Biochemist: The target is a bacterial histidinol-phosphatase, an enzyme of histidine biosynthesis. What is the site like?

Structural biologist: It combines helices, strands and loops, with both charged and nonpolar side chains. All structures and outcomes here are computed, and no affinity is measured.

Biochemist: The target sequence is: MLPEARQKELKAFAEKLADIARRVLVAAHARVDTEVEIKSDGTPVTVADKEAERQMRAAIKQAYPDHGILGEEFGPENVDAEYCWVLDPIDGTKSFLSRVPLYVTLIGLRHEGKPVLGIIDQPMLCERIVGDNRTCELNGRPVRVAEVAMKDAVVVSTDLDNVRRLHRDVRWNRLADSVAHVRTWGDGYGHLLVASGRAHVVADPIMNPWDLVPVLPVLRGAGAVVTSWDGGDPIKAGNIIAAAPKLHAEVMRTLRE

The starting minibinder, which receives the mutations, is: MTEEELKRKLREIIERAKKGDEEAIEELLRIMRRAGAHFLVRKARAELLERNADVRKIIEELLEAYAEFMRKAGFRDFESFDEQLDYLAKYVR

The two are predicted to dock like this:
């Protein structure tokens, strides 16, 4: 989609944004481990989220003043611009609050409304996966999704309570009974695991569209088929099923009805 | 709860919130925050604290601003309030 030189430039900048967020989150995690604020009106997550987003926005405005920015804490800025950065510095807030190092930073770039580049950065494990819809690299090494038989598949999902609350139990139970394992290695890290072939199916019944923008170029770049639970556009539906092509088809057949 | 039950619950929460029910207002703000509208929730909270706040108008504007944001950002173009409720119902707990 983008010219190769432009893609390389923007990828390098996206990695700079990930570096900024990583520094903020590592520092914030250290405070959570050593200092528990009991009387603070802001949680450590809220402070870290805002600070990381503020610093990333400042870097974008300095380097690309005409680019749009979207983040949950400061909202939309020029979001219909030709290029729009979509930021979620802490995806997996519950993991962050419990000091479980499975939260990630999500950085997405849209060009003319379409996701063209994504980063999932795991700051505590120093894992960074980058995808552009055609390729996917984990810490600079090419990775791809793994095709496995349904009975051998590892399915990841963020929060099984959402499956129950959204009345997906029957469909989910059929899937769960058909696969090797279900794990809650979720949020954006679950997408990194599937894109790198370390798990096989990501199935989240609810995701905000701005969290989907970063993961789509990663999963597609790794060779995944990516749909909503009903087979359509995950951004429009706000949910996702992703897996290698043959496995994805089997999963969708199992989830139907 | 079924998707229809969640949608009915959301409608009830919105109508009670428009009438000034404090518990319903807080529940709606939690729903909108789960839907990722932190910046809109902060704005609504600030407005609700003003002397003589028009609660119904504030709630209506919050929901309209969310729909406009989703449309402008290119994520979703709700054709009706009913369709917006279908979408938001998944954030009801």
């Amino acid at each position: 989609m983008l010219p190769e030189a432009r893609q390389k430039e923007l990828k390098a900048f996206a990695e700079k944004l990930a570096d900024i967020a990583r520094r903020v989150l590592v520092a914030a995690h250290a405070r959570v481990d050593t200092e528990v604020e009991i009387k603070s009106d802001g949680t450590p997550v809220t402070v870290a989220d805002k600070e990381a987003e503020r610093q990333m926005r400042a870097a974008i405005k300095q380097a690309y003043p005409d680019h749009g920015i979207l983040g949950e804490e400061f909202g939309p800025e020029n979001v219909d611009a030709e290029y729009c950065w979509v930021l979620d510095p802490i995806d997996g807030t519950k993991s962050f609050l419990s000091r479980v190092p499975l939260y990630v930073t999500l950085i997405g770039l849209r060009h003319e409304g379409k996701p063209v580049l994504g980063i999932i950065d795991q700051p505590m494990l120093c894992e960074r996966i980058v995808g552009d819809n055609r390729t996917c690299e984990l810490n600079g090494r090419p990775v791809r999704v793994a095709e496995v038989a349904m009975k051998d598949a590892v399915v990841v999902s963020t929060d099984l309570d959402n499956v129950r609350r959204l009345h997906r139990d029957v469909r989910w139970n059929r899937l769960a009974d058909s696969v090797a394992h279900v794990r809650t290695w979720g949020d954006g890290y679950g997408h990194l695991l599937v894109a790198s072939g370390r798990a096989h199916v990501v199935a989240d019944p609810i995701m905000n569209p701005w969290d989907l923008v970063p993961v789509l170029p990663v999963l597609r770049g790794a060779g995944a088929v990516v749909t909503s639970w009903d087979g359509g556009d995950p951004i429009k539906a706000g949910n996702i099923i992703a897996a290698a092509p043959k496995l994805h088809a089997e999963v969708m057949r199992t989830l139907r009805e | 709860m079924t998707e229809e039950e969640l949608k009915r619950k959301l409608r009830e929460i919105i109508e009670r919130a428009k009438k000034g029910d404090e518990e319903a207002i807080e529940e709606l703000l939690r729903i909108m925050r789960r839907a990722g509208a932190h910046f809109l929730v902060r704005k609504a909270r600030a407005e609700l604290l003003e002397r003589n706040a028009d609660v119904r108008k504030i709630i209506e504007e919050l929901l309209e601003a969310y729909a406009e944001f989703m449309r402008k950002a290119g994520f979703r173009d709700f054709e009706s309030f009913d369709e917006q409720l279908d979408y938001l119902a998944k954030y009801v707990r």

What does phenylalanine 39 to tryptophan do?

Structural biologist: The design is predicted to bind more tightly. In the binder's third helix, Phe39 rests against target Gly75 and Pro76; Trp39 also reaches target Glu72. The larger ring probably covers this loop more fully. This becomes the best design so far.

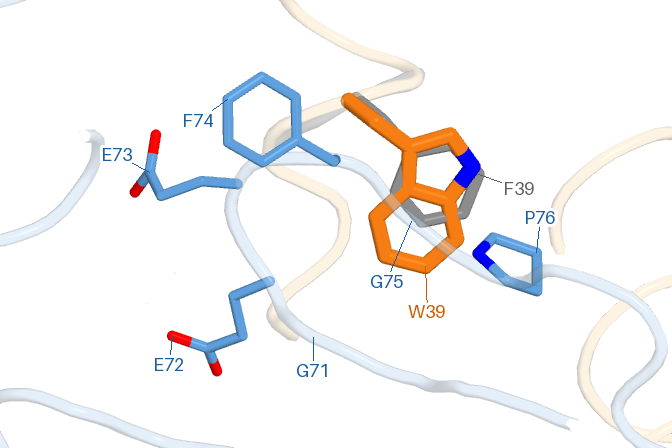
Phenylalanine 39 to tryptophan beside target Glu72, Gly75 and Pro76, with the old side chain gray, the new one orange and the target blue. The close-ups each come from a single predicted structure, whose polar contacts are dashed; some don't hold up in repeat predictions, and the text doesn't count them.

Biochemist: And arginine 33 to lysine, alanine 35 to serine and tryptophan 39 to tyrosine?

Structural biologist: Predicted binding is reduced. Lys33 loses the arginine's salt bridge to target Asp41 and hydrogen bond to Thr43. Ser35 stays marginal, while Tyr39 trades side-chain contact with target Glu72 for a backbone hydrogen bond. Either the lost bonds or the smaller ring could be responsible, and Trp39 stays.

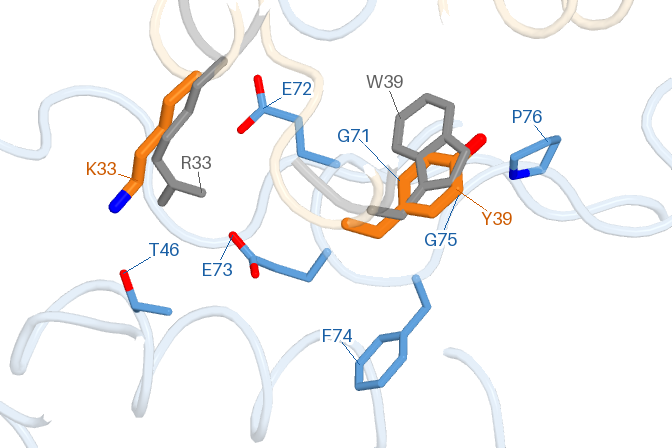
Tryptophan 39 to tyrosine and arginine 33 to lysine, with target Thr46 and the Gly71 to Pro76 stretch.

Biochemist: What about arginine 93 to isoleucine, at the binder's C-terminus?

Structural biologist: Predicted binding is essentially unchanged. Isoleucine removes a positive charge beside target Arg165 and adds contact with Asn162 and Leu166. That looks favorable, so the contacts don't explain the result. Arg93 stays.

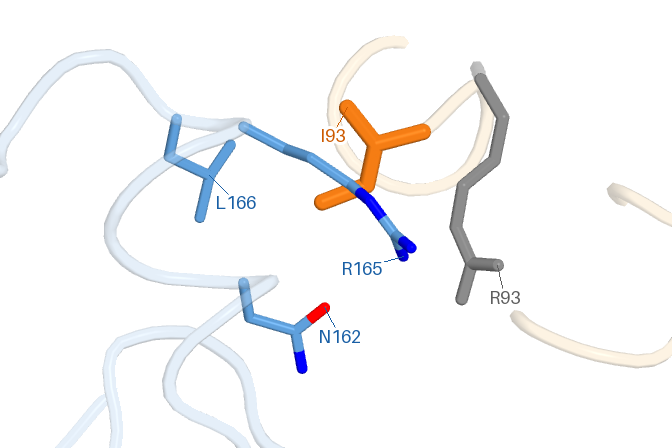
Arginine 93 to isoleucine near target Asn162, Arg165 and Leu166.

Biochemist: Alanine 73 to phenylalanine, with tyrosine 91 to alanine?

Structural biologist: This design is predicted to bind worse. Phe73, in the fourth helix, extends beyond target Val79 to Leu70, Pro76 and Cys84. In the fifth helix, Ala91 gives up the tyrosine's contact with target Ile206 and hydrogen bond to Asn208. That loss may outweigh the gain, and neither mutation is kept.

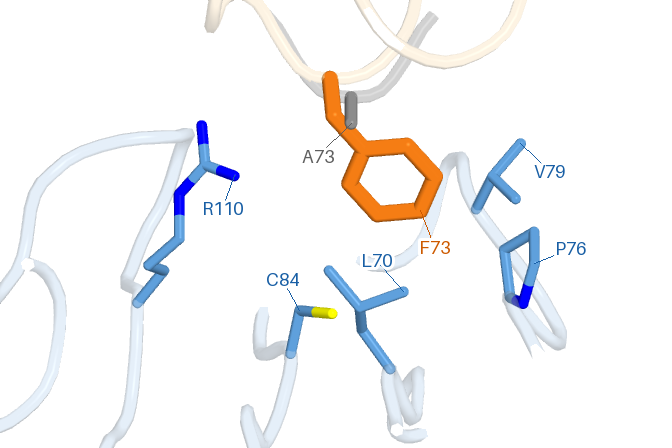
Alanine 73 to phenylalanine among target Leu70, Pro76, Val79, Cys84 and Arg110.

Biochemist: Suppose tyrosine 91 to alanine comes with lysine 72 to tyrosine.

Structural biologist: The pair is predicted to bind far more weakly and is dropped. Lys72 lies against target Asp80; Tyr72 hydrogen-bonds to it and touches Val79, but removes a positive charge near that acid. Ala91 again loses target Ile206 and Asn208. The shared mutation suggests Tyr91 matters, though it is never changed alone.

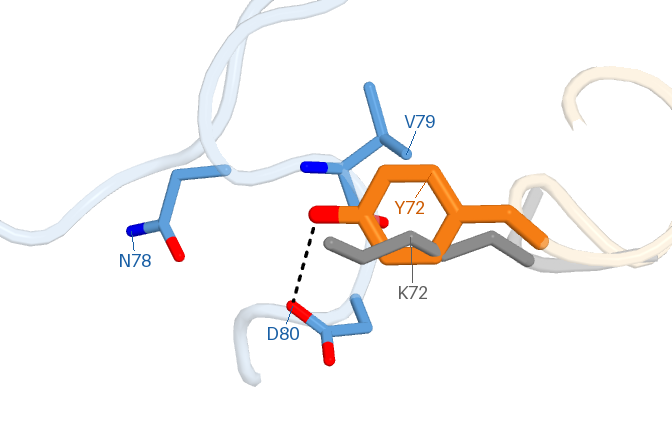
Lysine 72 to tyrosine beside target Asn78, Val79 and Asp80.

Biochemist: How about alanine 35 to methionine, arginine 42 to methionine and lysine 72 to tyrosine?

Structural biologist: Predicted binding is reduced. Met35 gains a backbone hydrogen bond to target Asn208, but Met42 loses the arginine's salt bridge and hydrogen bond to target Glu73. Tyr72 again meets target Val79 and Asp80, while binder Ala73 loses Val79, so the ring may simply displace its neighbor. None is carried forward.

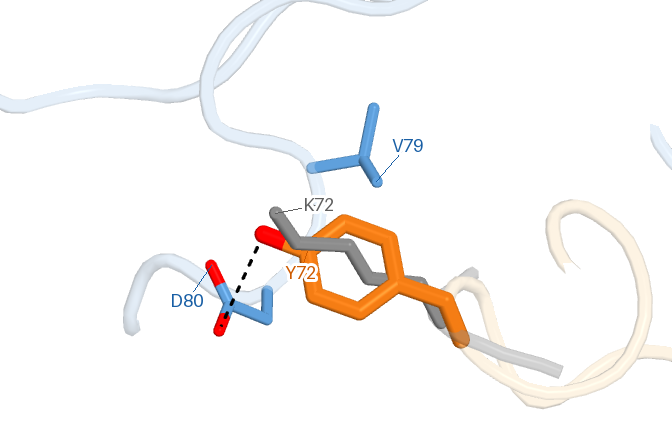
Lysine 72 to tyrosine against target Val79 and Asp80.

Biochemist: Leucine 6 to arginine, with histidine 38 to arginine?

Structural biologist: Predicted binding is improved. His38, in the third helix, touches target Glu72 and hydrogen-bonds to Glu73; Arg38 forms salt bridges with both and with Asp49. A long, positive side chain plausibly suits this acidic cluster. In the first helix, Arg6 adds a hydrogen bond to the backbone of target Arg165 despite their like charges, where leucine had no lasting contact. Either could contribute, and both join Trp39 in the best design so far.

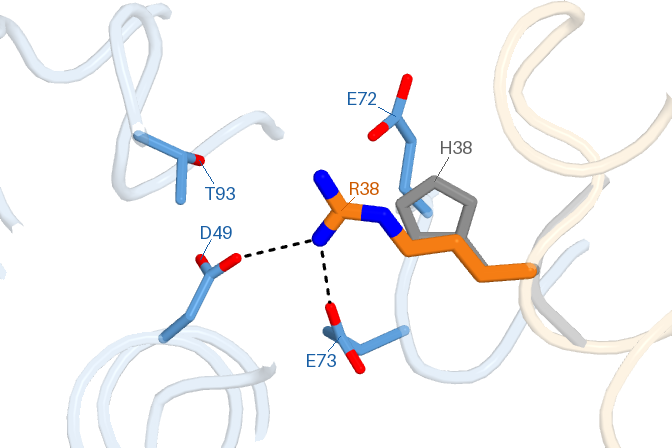
Histidine 38 to arginine among target Asp49, Glu72, Glu73 and Thr93.

Biochemist: What follows from arginine 30 to isoleucine, alanine 73 to leucine and phenylalanine 75 to methionine?

Structural biologist: The design is predicted to bind more weakly and is set aside. Ile30 picks up target Asp41, and Leu73 adds Leu70. In the binder's loop, Met75 keeps target Pro209 and Trp210 and gains Ile235, but loses Leu70, Arg110 and Val213. A flexible chain may fill this largely nonpolar patch less well than a ring.

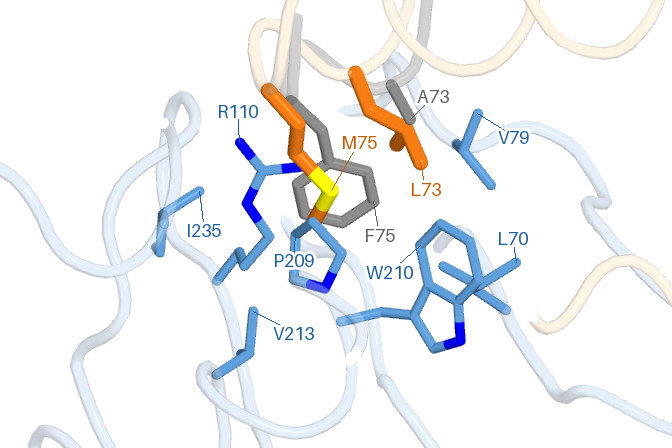
Phenylalanine 75 to methionine and alanine 73 to leucine, with target Leu70, Val79, Pro209, Trp210 and Val213.

Biochemist: Arginine 42 to methionine, with methionine 70 to valine?

Structural biologist: Predicted binding stays about the same. Met42 exchanges the bonds to target Glu73 for contact with Asp41, and removes a positive charge near Lys50. Val70 settles against target Trp210, which methionine only grazed. Gains may offset losses, so Arg42's salt bridge seems dispensable here. Neither is kept.

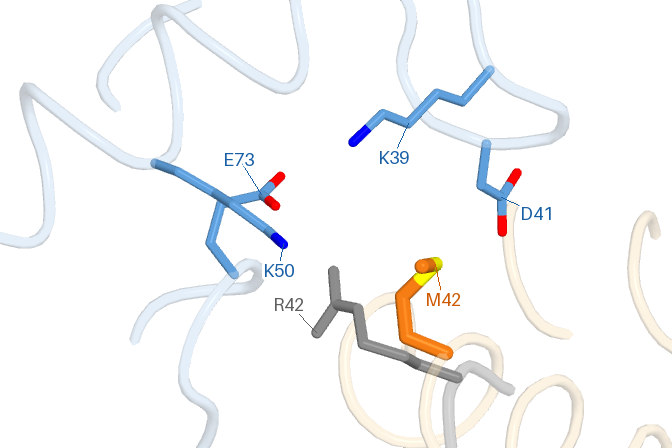
Arginine 42 to methionine near target Lys39, Asp41, Lys50 and Glu73.

Biochemist: Glycine 36 to histidine, lysine 72 to asparagine and lysine 90 to glutamate?

Structural biologist: Together they are predicted to bind worse and are dropped. His36, in a loop, hydrogen-bonds to target Glu72 and presses against Asn208 and Trp210, all of which glycine only brushed. Asn72 largely withdraws from target Asp80. Glu90 trades target Ile206 and a hydrogen bond to Ala237 for Leu166. Binder Tyr91 also loses its bond to target Asn208, so several causes are possible.

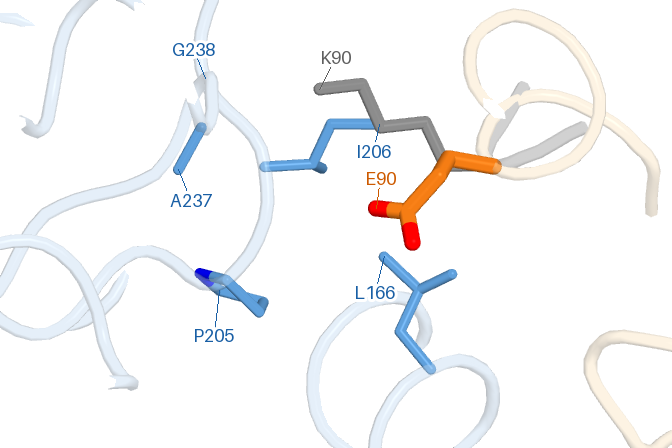
Lysine 90 to glutamate near target Leu166, Ile206 and Ala237.

Biochemist: And arginine 42 to tryptophan, with alanine 73 to valine?

Structural biologist: Predicted binding is reduced, so neither stays. Trp42 loses the bonds to target Glu73 and, unlike methionine in the neutral design, makes no firm replacement contact. Val73 reaches nothing beyond alanine's partners, target Val79 and Arg110. The added bulk seems to buy little.

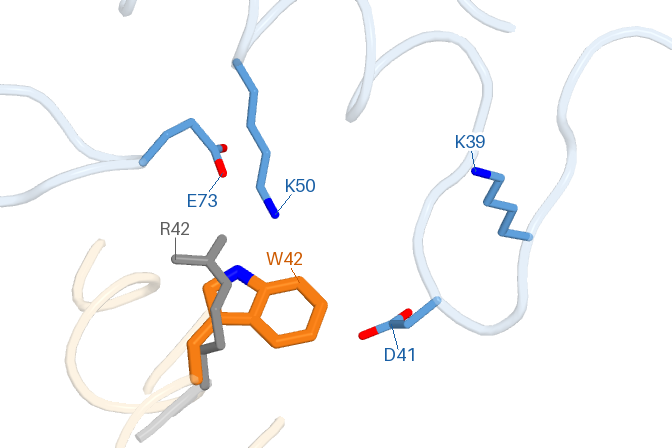
Arginine 42 to tryptophan near target Asp41, Lys50 and Glu73.

Biochemist: Glutamate 26 to aspartate?

Structural biologist: Predicted binding is about the same. Neither acid, in the second helix, holds a contact with the target, so shortening it probably matters little. Glu26 stays.

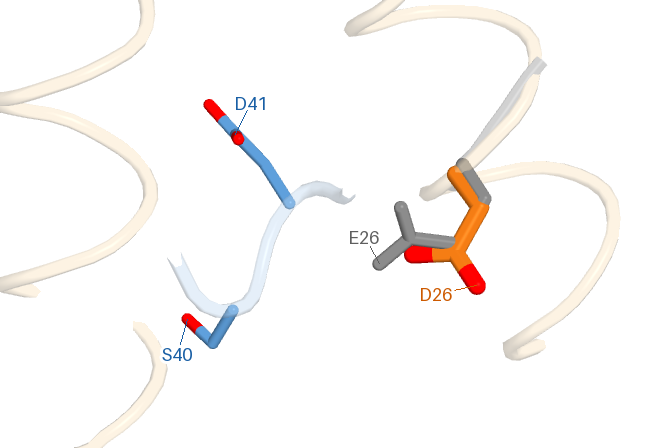
Glutamate 26 to aspartate, with target Ser40 and Asp41.

Biochemist: Arginine 34 to glutamine, in the same helix?

Structural biologist: There is no clear change in predicted binding. Arg34 skims target Asn208, and Gln34 hydrogen-bonds to it through the binder's backbone, which needs no particular side chain. Arg34 remains.

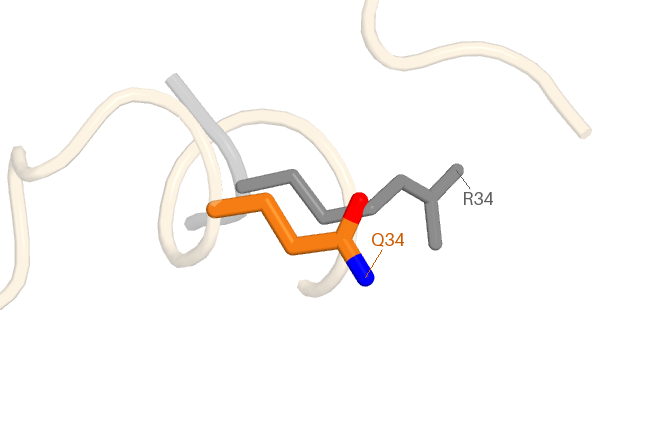
Arginine 34 to glutamine, with no target residue close enough to be drawn.

Biochemist: Arginine 30 to alanine, leucine 62 to methionine and arginine 76 to phenylalanine?

Structural biologist: The design is predicted to bind about as well and is not adopted. Positions 30 and 62 have no stable target contact before or after. Phe76, in a loop, still lies against target Lys236 but loses the hydrogen bond to its backbone, apparently at little cost.

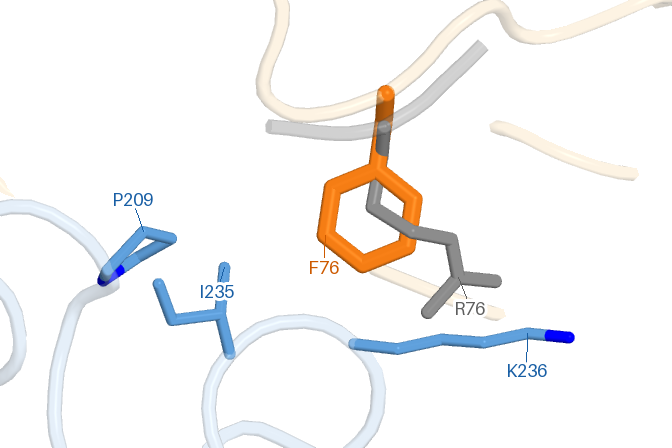
Arginine 76 to phenylalanine beside target Pro209, Ile235 and Lys236.

Biochemist: What about glycine 36 to glutamate, arginine 38 to leucine and valine 92 to methionine?

Structural biologist: This combination is predicted to bind more weakly. Leu38 still touches target Glu72 but cannot form salt bridges. Glu36 hydrogen-bonds to target Asn208 and Trp210, yet brings a negative charge near Glu72, Asp88, Asp91 and Asp211. Met92 keeps the backbone bond to target Arg165. Poorer charge matching is the likely cause, and none is kept.

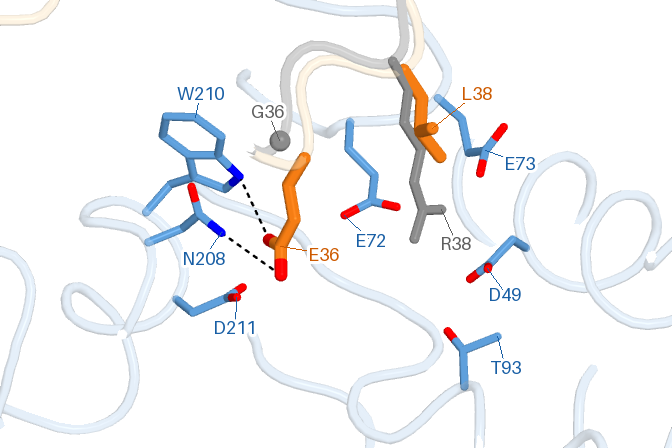
Glycine 36 to glutamate and arginine 38 to leucine, with target Asp49, Glu72, Glu73, Trp210 and Asp211.

Biochemist: Arginine 76 to isoleucine?

Structural biologist: Predicted binding is essentially unchanged. Ile76 loses the hydrogen bond to target Lys236 and makes only glancing contact there. As with phenylalanine, the position appears tolerant. Arg76 stays.

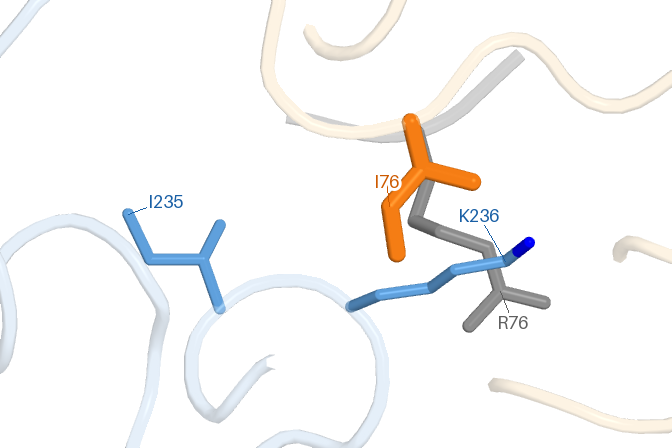
Arginine 76 to isoleucine near target Ile235 and Lys236.

Biochemist: Phenylalanine 69 to valine, alanine 73 to methionine and lysine 90 to glutamine?

Structural biologist: The design is predicted to bind better and becomes the best design so far. Val69 keeps target Leu70 and Pro76 but releases Trp210. Met73 extends from target Val79 to Leu70, Cys84 and Arg110. Gln90 loses the bond to target Ala237 but, unlike glutamate, retains Ile206. The smaller Val69 may leave room for methionine, though no mutation is isolated.

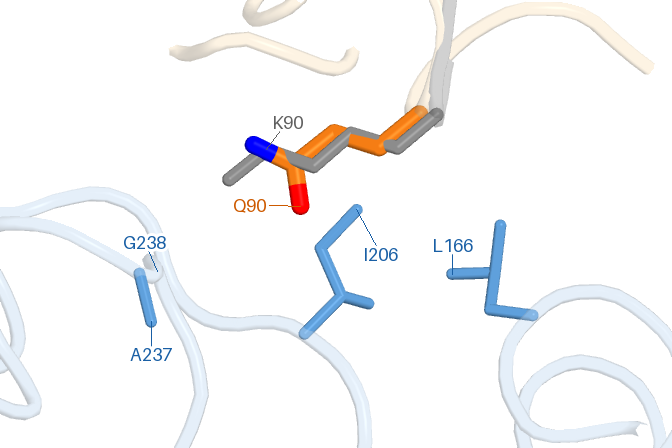
Lysine 90 to glutamine near target Leu166, Ile206 and Ala237.

Biochemist: Which design is best overall?

Structural biologist: That one, carrying Arg6, Arg38, Trp39, Val69, Met73 and Gln90. It is predicted to bind far more tightly than the start, with a confidently modelled interface.

Its sequence is: MTEEERKRKLREIIERAKKGDEEAIEELLRIMRRAGARWLVRKARAELLERNADVRKIIEELLEAYAEVMRKMGFRDFESFDEQLDYLAQYVR

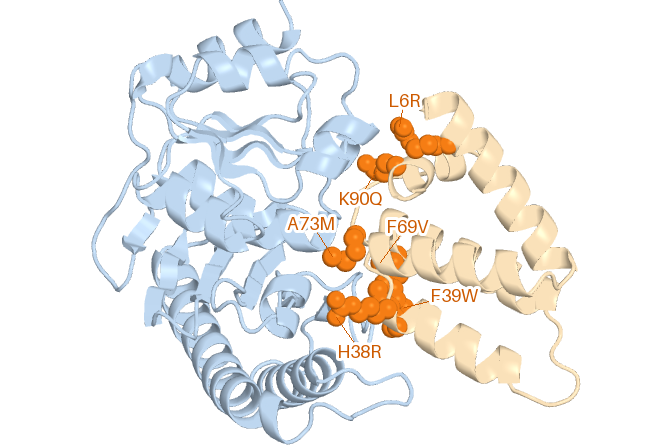
The final complex, with the target pale blue, the binder pale orange and side chains differing from the start as orange spheres.

Biochemist: So what does this target want from a binder?

Structural biologist: The predictions favor tryptophan at binder position 39, covering the target's Glu72 to Pro76 loop. The other preferences are less certain because they come from combined mutations. They point to arginine at 38, facing target Asp49, Glu72 and Glu73, and aromatic rings at 75, against target Pro209, Trp210 and Val213, and at 91, against Ile206. Methionine at 73, with valine at 69, appears to suit the patch around target Leu70 and Val79. Arg6 and Gln90 hydrogen-bond with target Arg165.

Binder positions 26, 34, 76 and 93 tolerate the changes tried. The predictions argue against a side chain at Gly36, especially an acidic one, and against replacing Lys72 or trimming Tyr91. Phenylalanine, leucine and valine at 73, tryptophan at 42 and glutamate at 90 appear only in designs predicted to bind worse. Extra contacts seem to help little when they cost an existing aromatic contact or a good charge match.